# Mutational analysis of a nanobody against a cyanobacterial monooxygenase

The target was an antibiotic biosynthesis monooxygenase from Cyanophyceae.

Target sequence: MTQLTVVAKIQAKSGSEAVLYQELLQLIQPTLLEEGCLNYDLHRSIEDKTLFLFYENWASRVFWEKQIVSEHIGVFQKNTEGLIENWELLLMKPEKSRS

Starting nanobody, numbered sequentially along the chain: EVQLVESGGGLVQPGGSLRLSCTASGMIDDNGIMGWYRQAPGNQRELAATIPLGYATLYADSVKGRFTISRDKNTVYLQMNSLKPEDTAVYYCHLLARDKNKEAEDYWGQGTQVTVSS

Modelled complex:
């Protein structure tokens, strides 16, 4: 199985960023406990307070997909209904570093 | 019991359009990932399009700009435009969802044939 890198870019609706931020924080610990999770790092844009990014690595795409259907993701989706303006996903594979 | 009911396949000329639909039932919740895979003769089943987070869409490179996936609750649609002969395949609805034991399971439709031929 090939390691999977996921970049999730999440744009809050204007005025919802504080609530969305708290809900995004709630994802971190449960996701780190999921099988195959290698890292799960939340970032916030310095210049746009409504823009967040998760940088994630998983042992395989199958592990990432199983996490997406988890209970804690379901709770997140319910709690953030109407708070997200745009959501982008990039699925990537690690490449060798230059030497 | 989880069931997937697909429709919308058929024969179409190059450049034509088709719209596939699939309705899922019997799940314990609505948190599942739905999408479409396809399998051409002699090939492995491959992803065409999926909606893993309800509004975040992913496409195979070969269909980007031509196919559009959308979802309304437990019904997923695939709008296929500018169809090419290489799009000829059996298209399968896919659901990844938790079963009654809260284990993630893959569920597949019966498949619908799409044939693009002049």
């Amino acid at each position: 199985m090939t390691q999977l890198t996921v970049v999730a870019k999440i744009q809050a609706k204007s005025g919802s960023e504080a609530v969305l931020y708290q809900e995004l924080l709630q994802l971190i610990q449960p996701t780190l406990l999921e099988e195959g999770c290698l890292n799960y790092d939340l970032h916030r844009s310095i210049e746009d307070k409504t823009l967040f990014l998760f940088y994630e690595n998983w042992a395989s795409r199958v592990f990432w997909e199983k996490q997406i259907v988890s209970e804690h993701i379901g709770v997140f989706q319910k709690n953030t209904e109407g708070l997200i303006e745009n959501w982008e996903l990039l699925l990537m594979k690690p490449e060798k570093s230059r030497s | 019991e989880v069931q997937l009911v697909e429709s919308g396949g058929g024969l179409v000329q190059p450049g034509g359009s088709l719209r596939l639909s699939c309705t899922a039932s019997g799940m314990i919740d609505d948190n599942g990932i739905m999408g479409w895979y396809r399998q051409a003769p002699g090939n492995q089943r491959e992803l065409a399009a999926t909606i893993p987070l309800g509004y975040a869409t992913l496409y195979a490179d070969s269909v980007k700009g031509r196919f559009t996936i959308s979802r309304d609750k437990n019904t997923v649609y695939l709008q296929m435009n500018s169809l090419k002969p290489e799009d000829t395949a059996v298209y399968y609805c896919h659901l990844l969802a938790r079963d009654k034991n809260k284990e993630a399971e893959d569920y597949w439709g019966q498949g619908t044939q799409v044939t693009v031929s002049s």

All structures and binding effects described here were predicted computationally, and none was measured.

## The CDR loops at the target's strands and helices

Trial 1 changed the binder's T to V at position 50 and A to G at position 56. T50 had grazed target R61, while A56 had rested on target W87 and L89. With these mutations, the binder likely ranked alongside the baseline, here the starting design, which was retained. Both new residues touched the target only lightly, suggesting that neither the threonine hydroxyl nor the alanine methyl was essential.

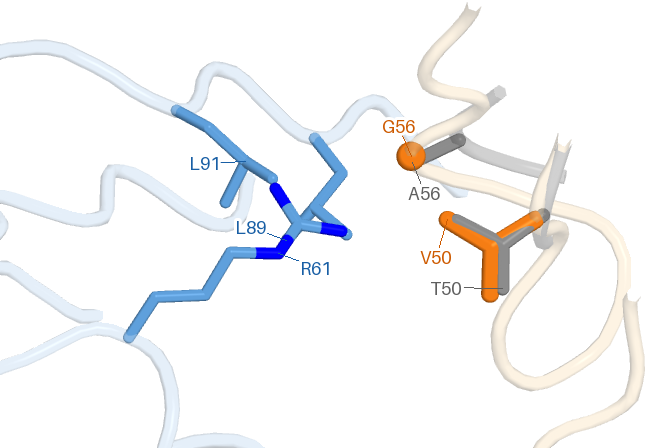
T to V at position 50 and A to G at position 56, with the old binder overlaid on the new pose (old side chains gray, new orange, target R61, L89 and L91 blue). Only one of the repeated predictions is pictured each time, with dashes for its possible hydrogen bonds; the text follows the consensus of the predictions, so the two can differ.

Trial 2 changed L to N at position 96, where the CDR3 leucine had lain against target E65 and V69. The binder ended up with far worse predicted binding and could not be placed reliably. A polar amide was probably a poor partner for the target's valine.

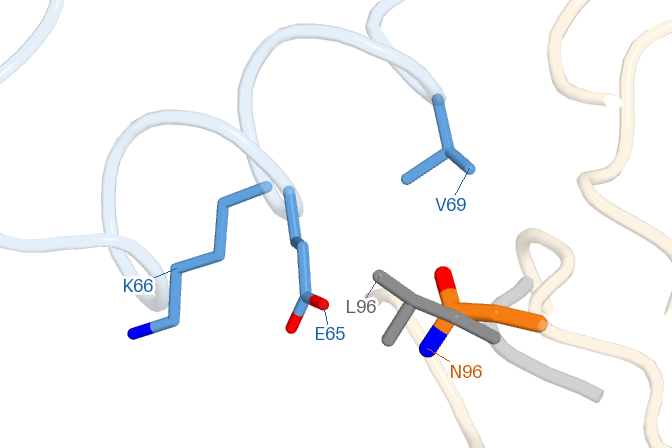
L to N at position 96, with target E65, K66 and V69.

Trial 3 changed G to V at position 32 and I to M at position 33, in CDR1. G32 had brushed target V69, and I33 had contacted target E65, I68 and V69. With this pair, the binder was expected to bind far more tightly, and it became the baseline. V32 remained peripheral and M33 lay against target E65. Binder N31 gained hydrogen bonds to target Q77 and the V69 backbone, and binder R98 reached target E71. The benefit may have come from repositioning these residues, although neither mutation could be credited alone.

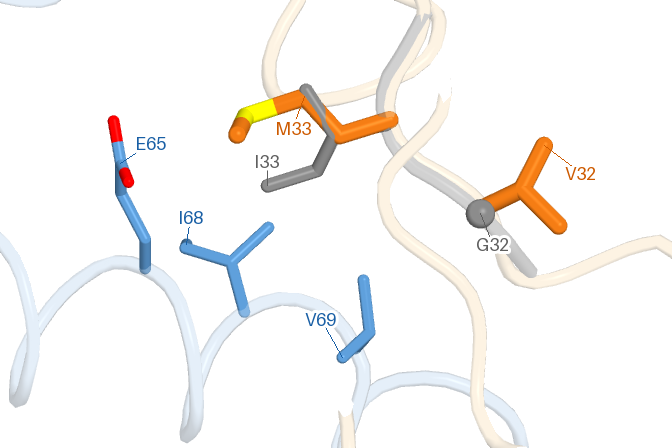
G to V at position 32 and I to M at position 33, with target E65, I68 and V69.

Trial 4 changed P to V at position 52, where the CDR2 proline had sat against target W64 and L89. Under this mutation, predicted binding was worse. Valine added contact with target I68, but binder N31 now bonded to target Q77 through its backbone instead of its side chain. The rigid proline may have helped align the neighboring loops.

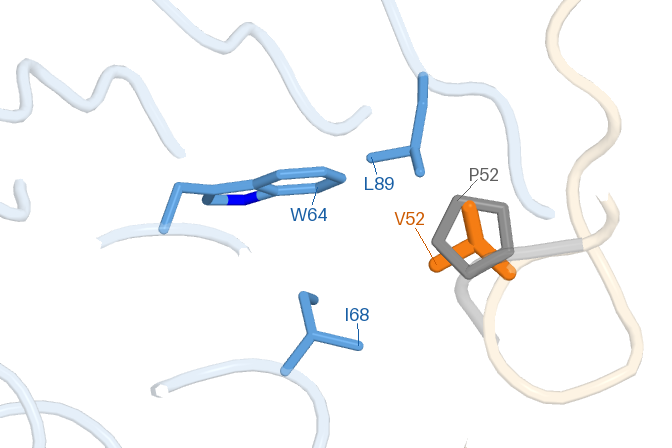
P to V at position 52, with target W64, I68 and L89.

Trial 5 changed Y to H at position 55 and L to R at position 58. The tyrosine had covered target I84 and W87, and the leucine target L91. The pair pushed predicted binding sharply downward and left no dependable model of the complex. Placing a charge against target L91 was a plausible but unisolated cause.

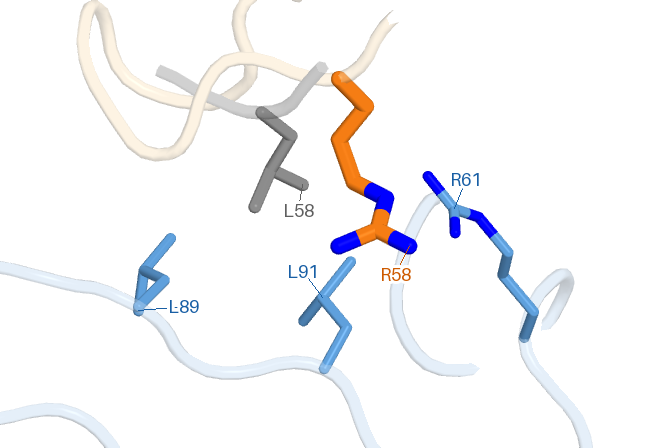
L to R at position 58, with target R61, L89 and L91.

Trial 6 changed Y to K at position 55, again removing the ring beside target I84 and W87. The binder likely ranked level with the baseline, which was kept. Lysine only skimmed target W87, so the aromatic packing appeared dispensable, casting more suspicion on the arginine of trial 5.

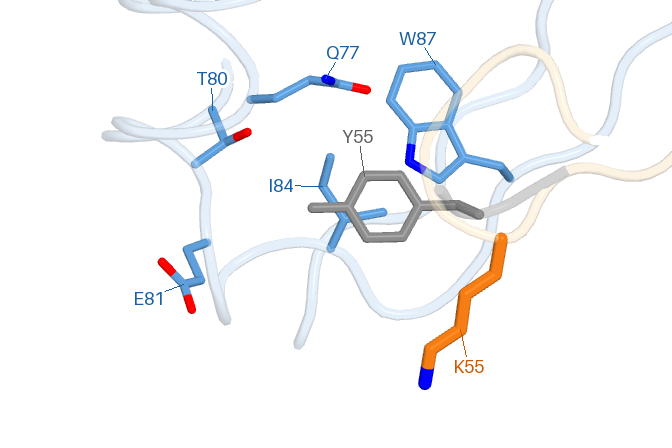
Y to K at position 55, with target Q77, T80, E81, I84 and W87.

## CDR1 and CDR3 around target V69

Trial 7 changed V to W at position 32 and K to R at position 102. V32 had grazed target V69, and K102 had formed a salt bridge with target E71. The binder ended up binding worse in the prediction. Tryptophan added no real packing, arginine scarcely reached target E71, and binder N31 lost its bond to target Q77. Either lost polar contact might have mattered.

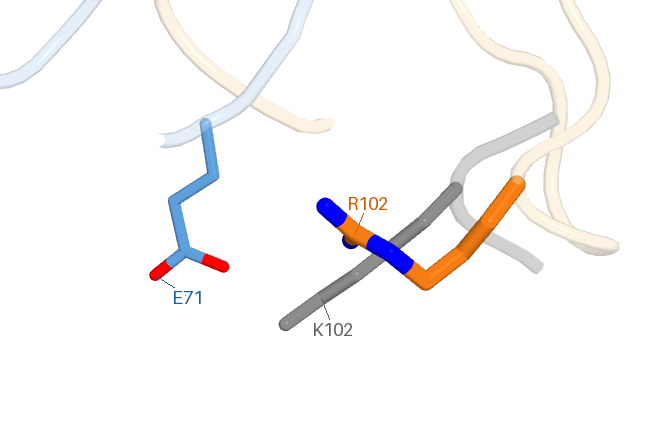
K to R at position 102, with target E71.

Trial 8 changed M to S at position 33 and R to T at position 98. M33 had contacted target E65, while R98 had leaned on target V69 and E71 and hydrogen-bonded to the V69 backbone. The binder was expected to bind far less tightly. Both shorter side chains made only glancing contacts, a loss that a new salt bridge from binder E103 to target K66 apparently could not offset.

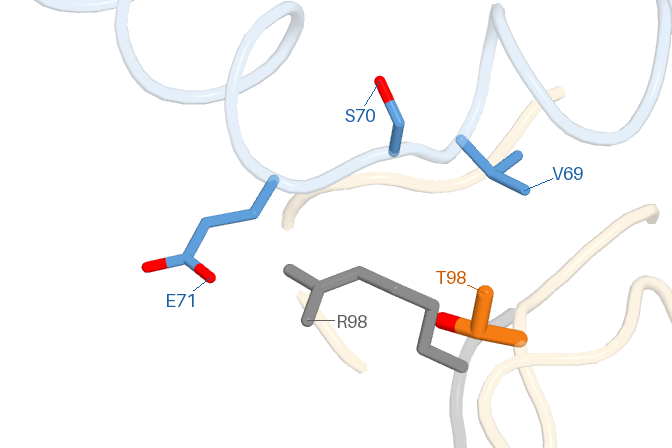
R to T at position 98, with target V69, S70 and E71.

Trial 9 changed N to V at position 31. The asparagine had nestled against target V69 and G74, hydrogen-bonding to target Q77 and the backbones of V69 and S70. Under this mutation, predicted binding was far worse, and the binder's placement became uncertain. The likely reason was that a valine side chain cannot form hydrogen bonds.

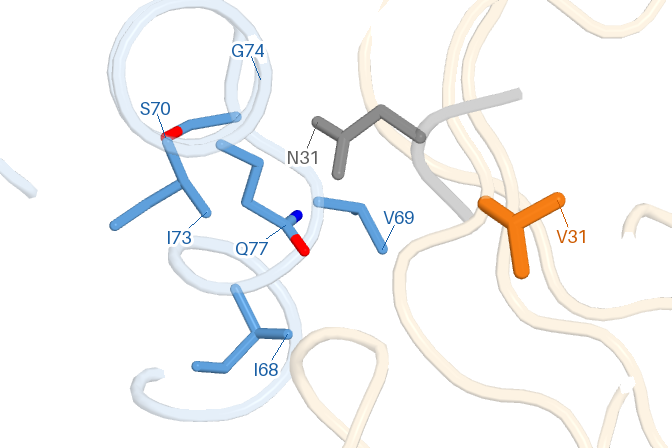
N to V at position 31, overlaid on the earlier design's pose, with target I68, V69, S70, I73, G74 and Q77.

Trial 10 changed A to Q at position 97, a CDR3 site without consistent target contact. The mutation pushed predicted binding upward and was carried into the baseline. Q97 only brushed target V69, but binder R98 gained a salt bridge with target E34 and moved its hydrogen bond from the backbone of target V69 to that of K66. Binder N31 similarly switched from target V69 to I68. Glutamine therefore seemed to act indirectly, by adjusting nearby residues.

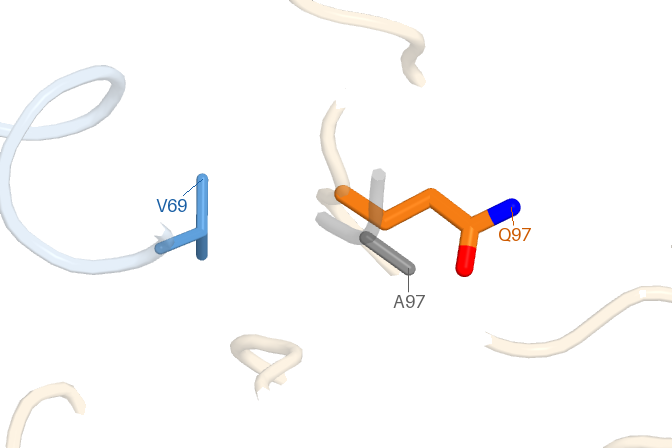
A to Q at position 97, with target V69.

## The helical surface around target W64 and K66

Trial 11 changed A to D at position 104, where alanine had lightly touched target K66. The binder likely ranked far below the baseline. Aspartate pressed against that lysine without forming a salt bridge, and the baseline's bridge from binder E103 to target K66 disappeared. The seemingly complementary charge may thus have disrupted a better pairing.

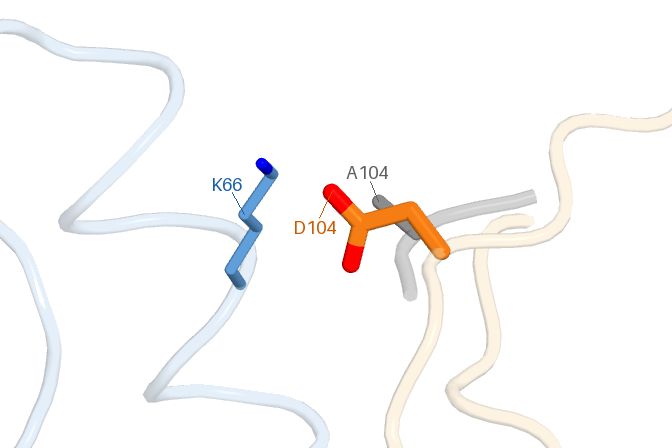
A to D at position 104, with target K66.

Trial 12 combined P to V at position 52 with K to G at position 102. Proline had rested on target W64 and L89, and lysine had by then only grazed target K66 and E71. The binder ended up with worse predicted binding. V52 exchanged target W64 for I68, G102 made no lasting contact, and both the N31 side chain and the G54 backbone of the binder released target Q77. Despite new backbone bonds to that glutamine, the rearrangement was apparently unfavorable.

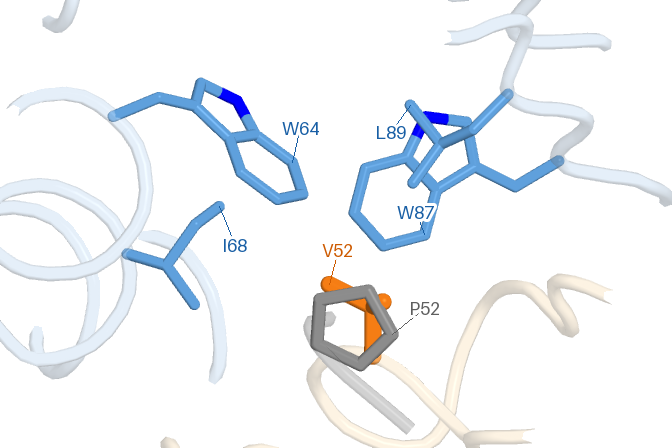
P to V at position 52, with target W64, I68, W87 and L89.

Trial 13 paired P to V at position 52, beside target W64 and L89, with A to L at position 104, at the edge of target K66. The binder was expected to bind far less tightly. V52 packed only against target I68, and L104 met target E65 and K66, while binder M33 left E65. The larger decline than in trial 12 suggested that leucine crowded the helix.

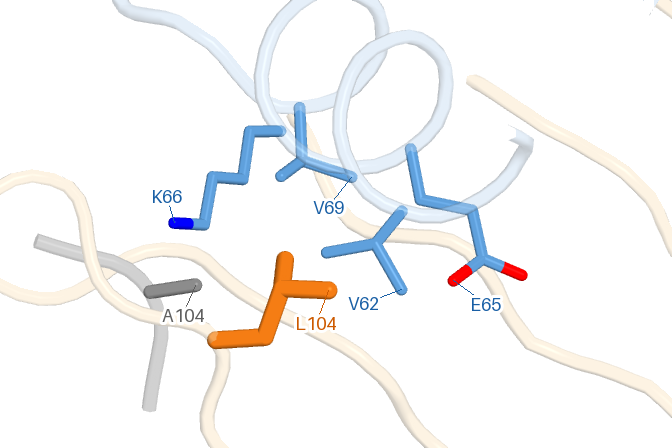
A to L at position 104, with target V62, E65, K66 and V69.

Trial 14 changed M to H at position 33 and A to L at position 104, replacing residues that had touched target E65 and, faintly, K66. Under these mutations, predicted binding was far worse. H33 shifted to target I68, L104 again met target E65 and K66, and binder N31 lost its bonds to target I68 and Q77. Bulk at position 104 was again suspect, although histidine could have contributed.

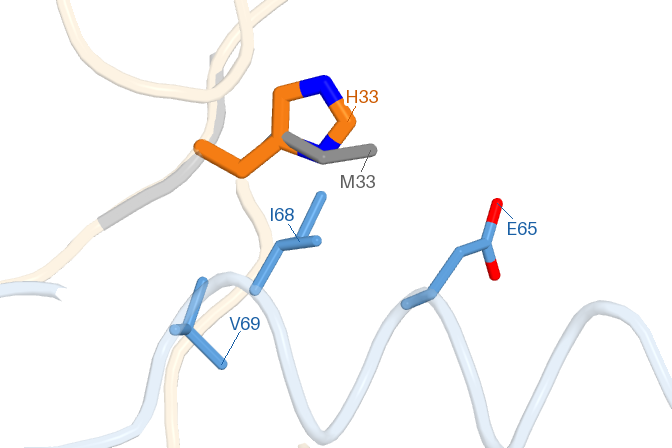
M to H at position 33, with target E65, I68 and V69.

## CDR2 over target W87 and L89

Trial 15 changed L to S at position 53 and A to P at position 56. Both original residues had lain on target W87 and L89, with leucine also reaching target I68. The pair pushed predicted binding downward. P56 preserved the alanine's contacts, whereas S53 offered only a backbone hydrogen bond to target Q77, probably a poor exchange for hydrophobic packing.

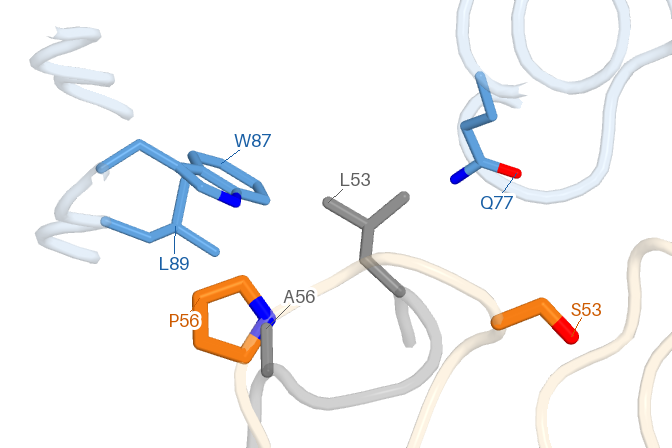
L to S at position 53 and A to P at position 56, with target Q77, W87 and L89 and the old binder overlaid on the new pose.

Trial 16 changed only P to V at position 52, removing the ring that met target W64 and L89. The binder likely ranked below the baseline. Valine contacted target I68 and L89, and, as in every V52 variant, the side chain of binder N31 lost target Q77. This mutation alone could therefore have explained trial 12.

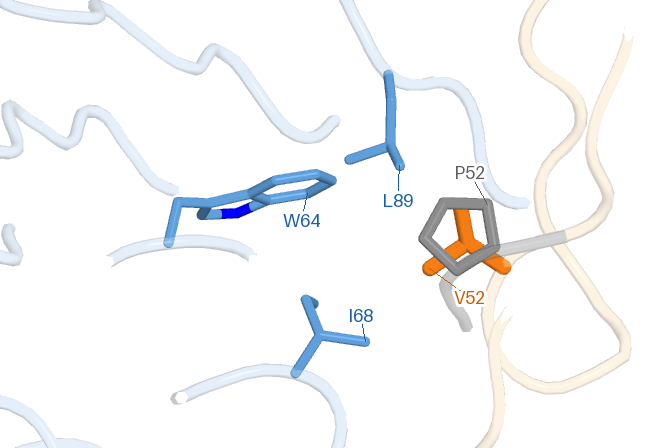
P to V at position 52, with target W64, I68 and L89.

## CDR3 beside target E65 and K66

Trial 17 changed E to K at position 103, reversing the charge that had paired with target K66. The binder ended up binding worse in the prediction. Lysine found no stable partner on the target, and loss of the salt bridge was the probable cause.

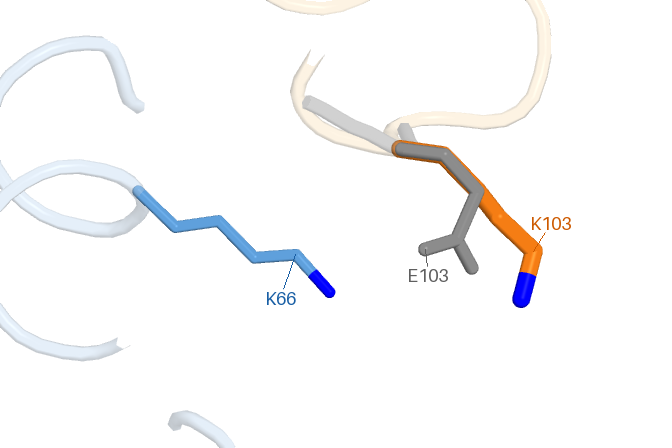
E to K at position 103, with target K66.

Trial 18 changed L to V at position 96, shortening the side chain that spanned target E65 and V69. The binder was expected to bind less tightly. Valine retained only target V69. This decline was milder than with asparagine, suggesting that both nonpolar character and reach mattered.

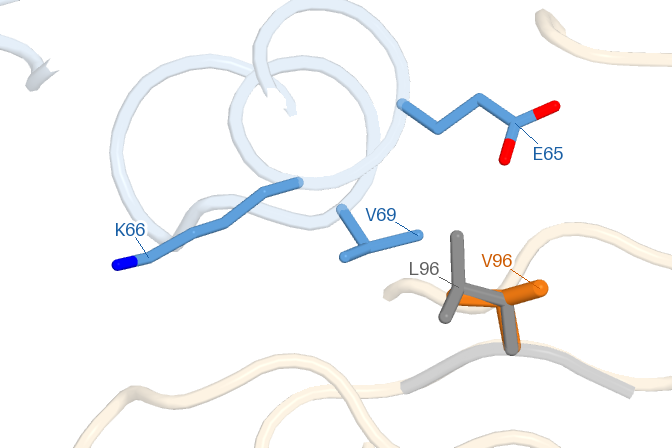
L to V at position 96, with target E65, K66 and V69.

## The interface as a whole

The best design came from trial 10 and carried G to V at position 32, I to M at position 33 and A to Q at position 97. It was predicted to bind far better than the starting nanobody, with a confidently modelled interface.

Final sequence: EVQLVESGGGLVQPGGSLRLSCTASGMIDDNVMMGWYRQAPGNQRELAATIPLGYATLYADSVKGRFTISRDKNTVYLQMNSLKPEDTAVYYCHLLQRDKNKEAEDYWGQGTQVTVSS

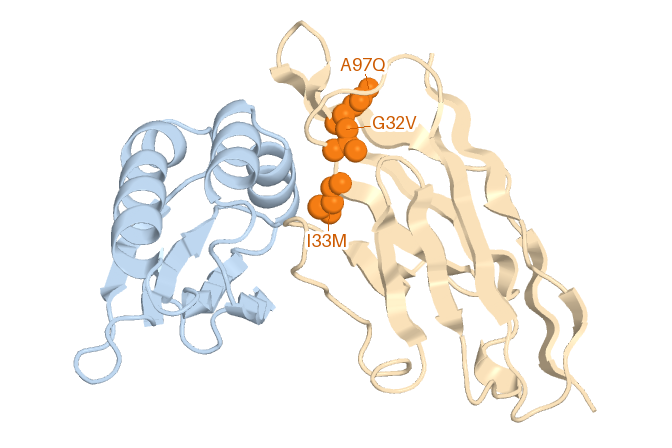
The whole final complex, with the target pale blue, the binder pale orange and side chains differing from the start as orange spheres.

The predictions favored a binder with three polar anchors: an asparagine at position 31 bonding to target Q77 and the I68 and S70 backbones, an arginine at 98 reaching target E34 and the K66 backbone, and a glutamate at 103 pairing with target K66. Binder Q97 and the V32 and M33 pair appeared to support this network.

Around these anchors, the predictions favored nonpolar packing, with proline at position 52 against target W64 and L89, and leucine at 96 across target E65 and V69. Paired mutations also pointed to keeping leucine at 53, over target I68, W87 and L89, and at 58, over target L91. Position 55 tolerated lysine. The predictions disfavored valine at binder positions 31 and 52, a shorter or polar residue at 96, charge reversal at 103, and aspartate or, less certainly, leucine in place of the small alanine at 104.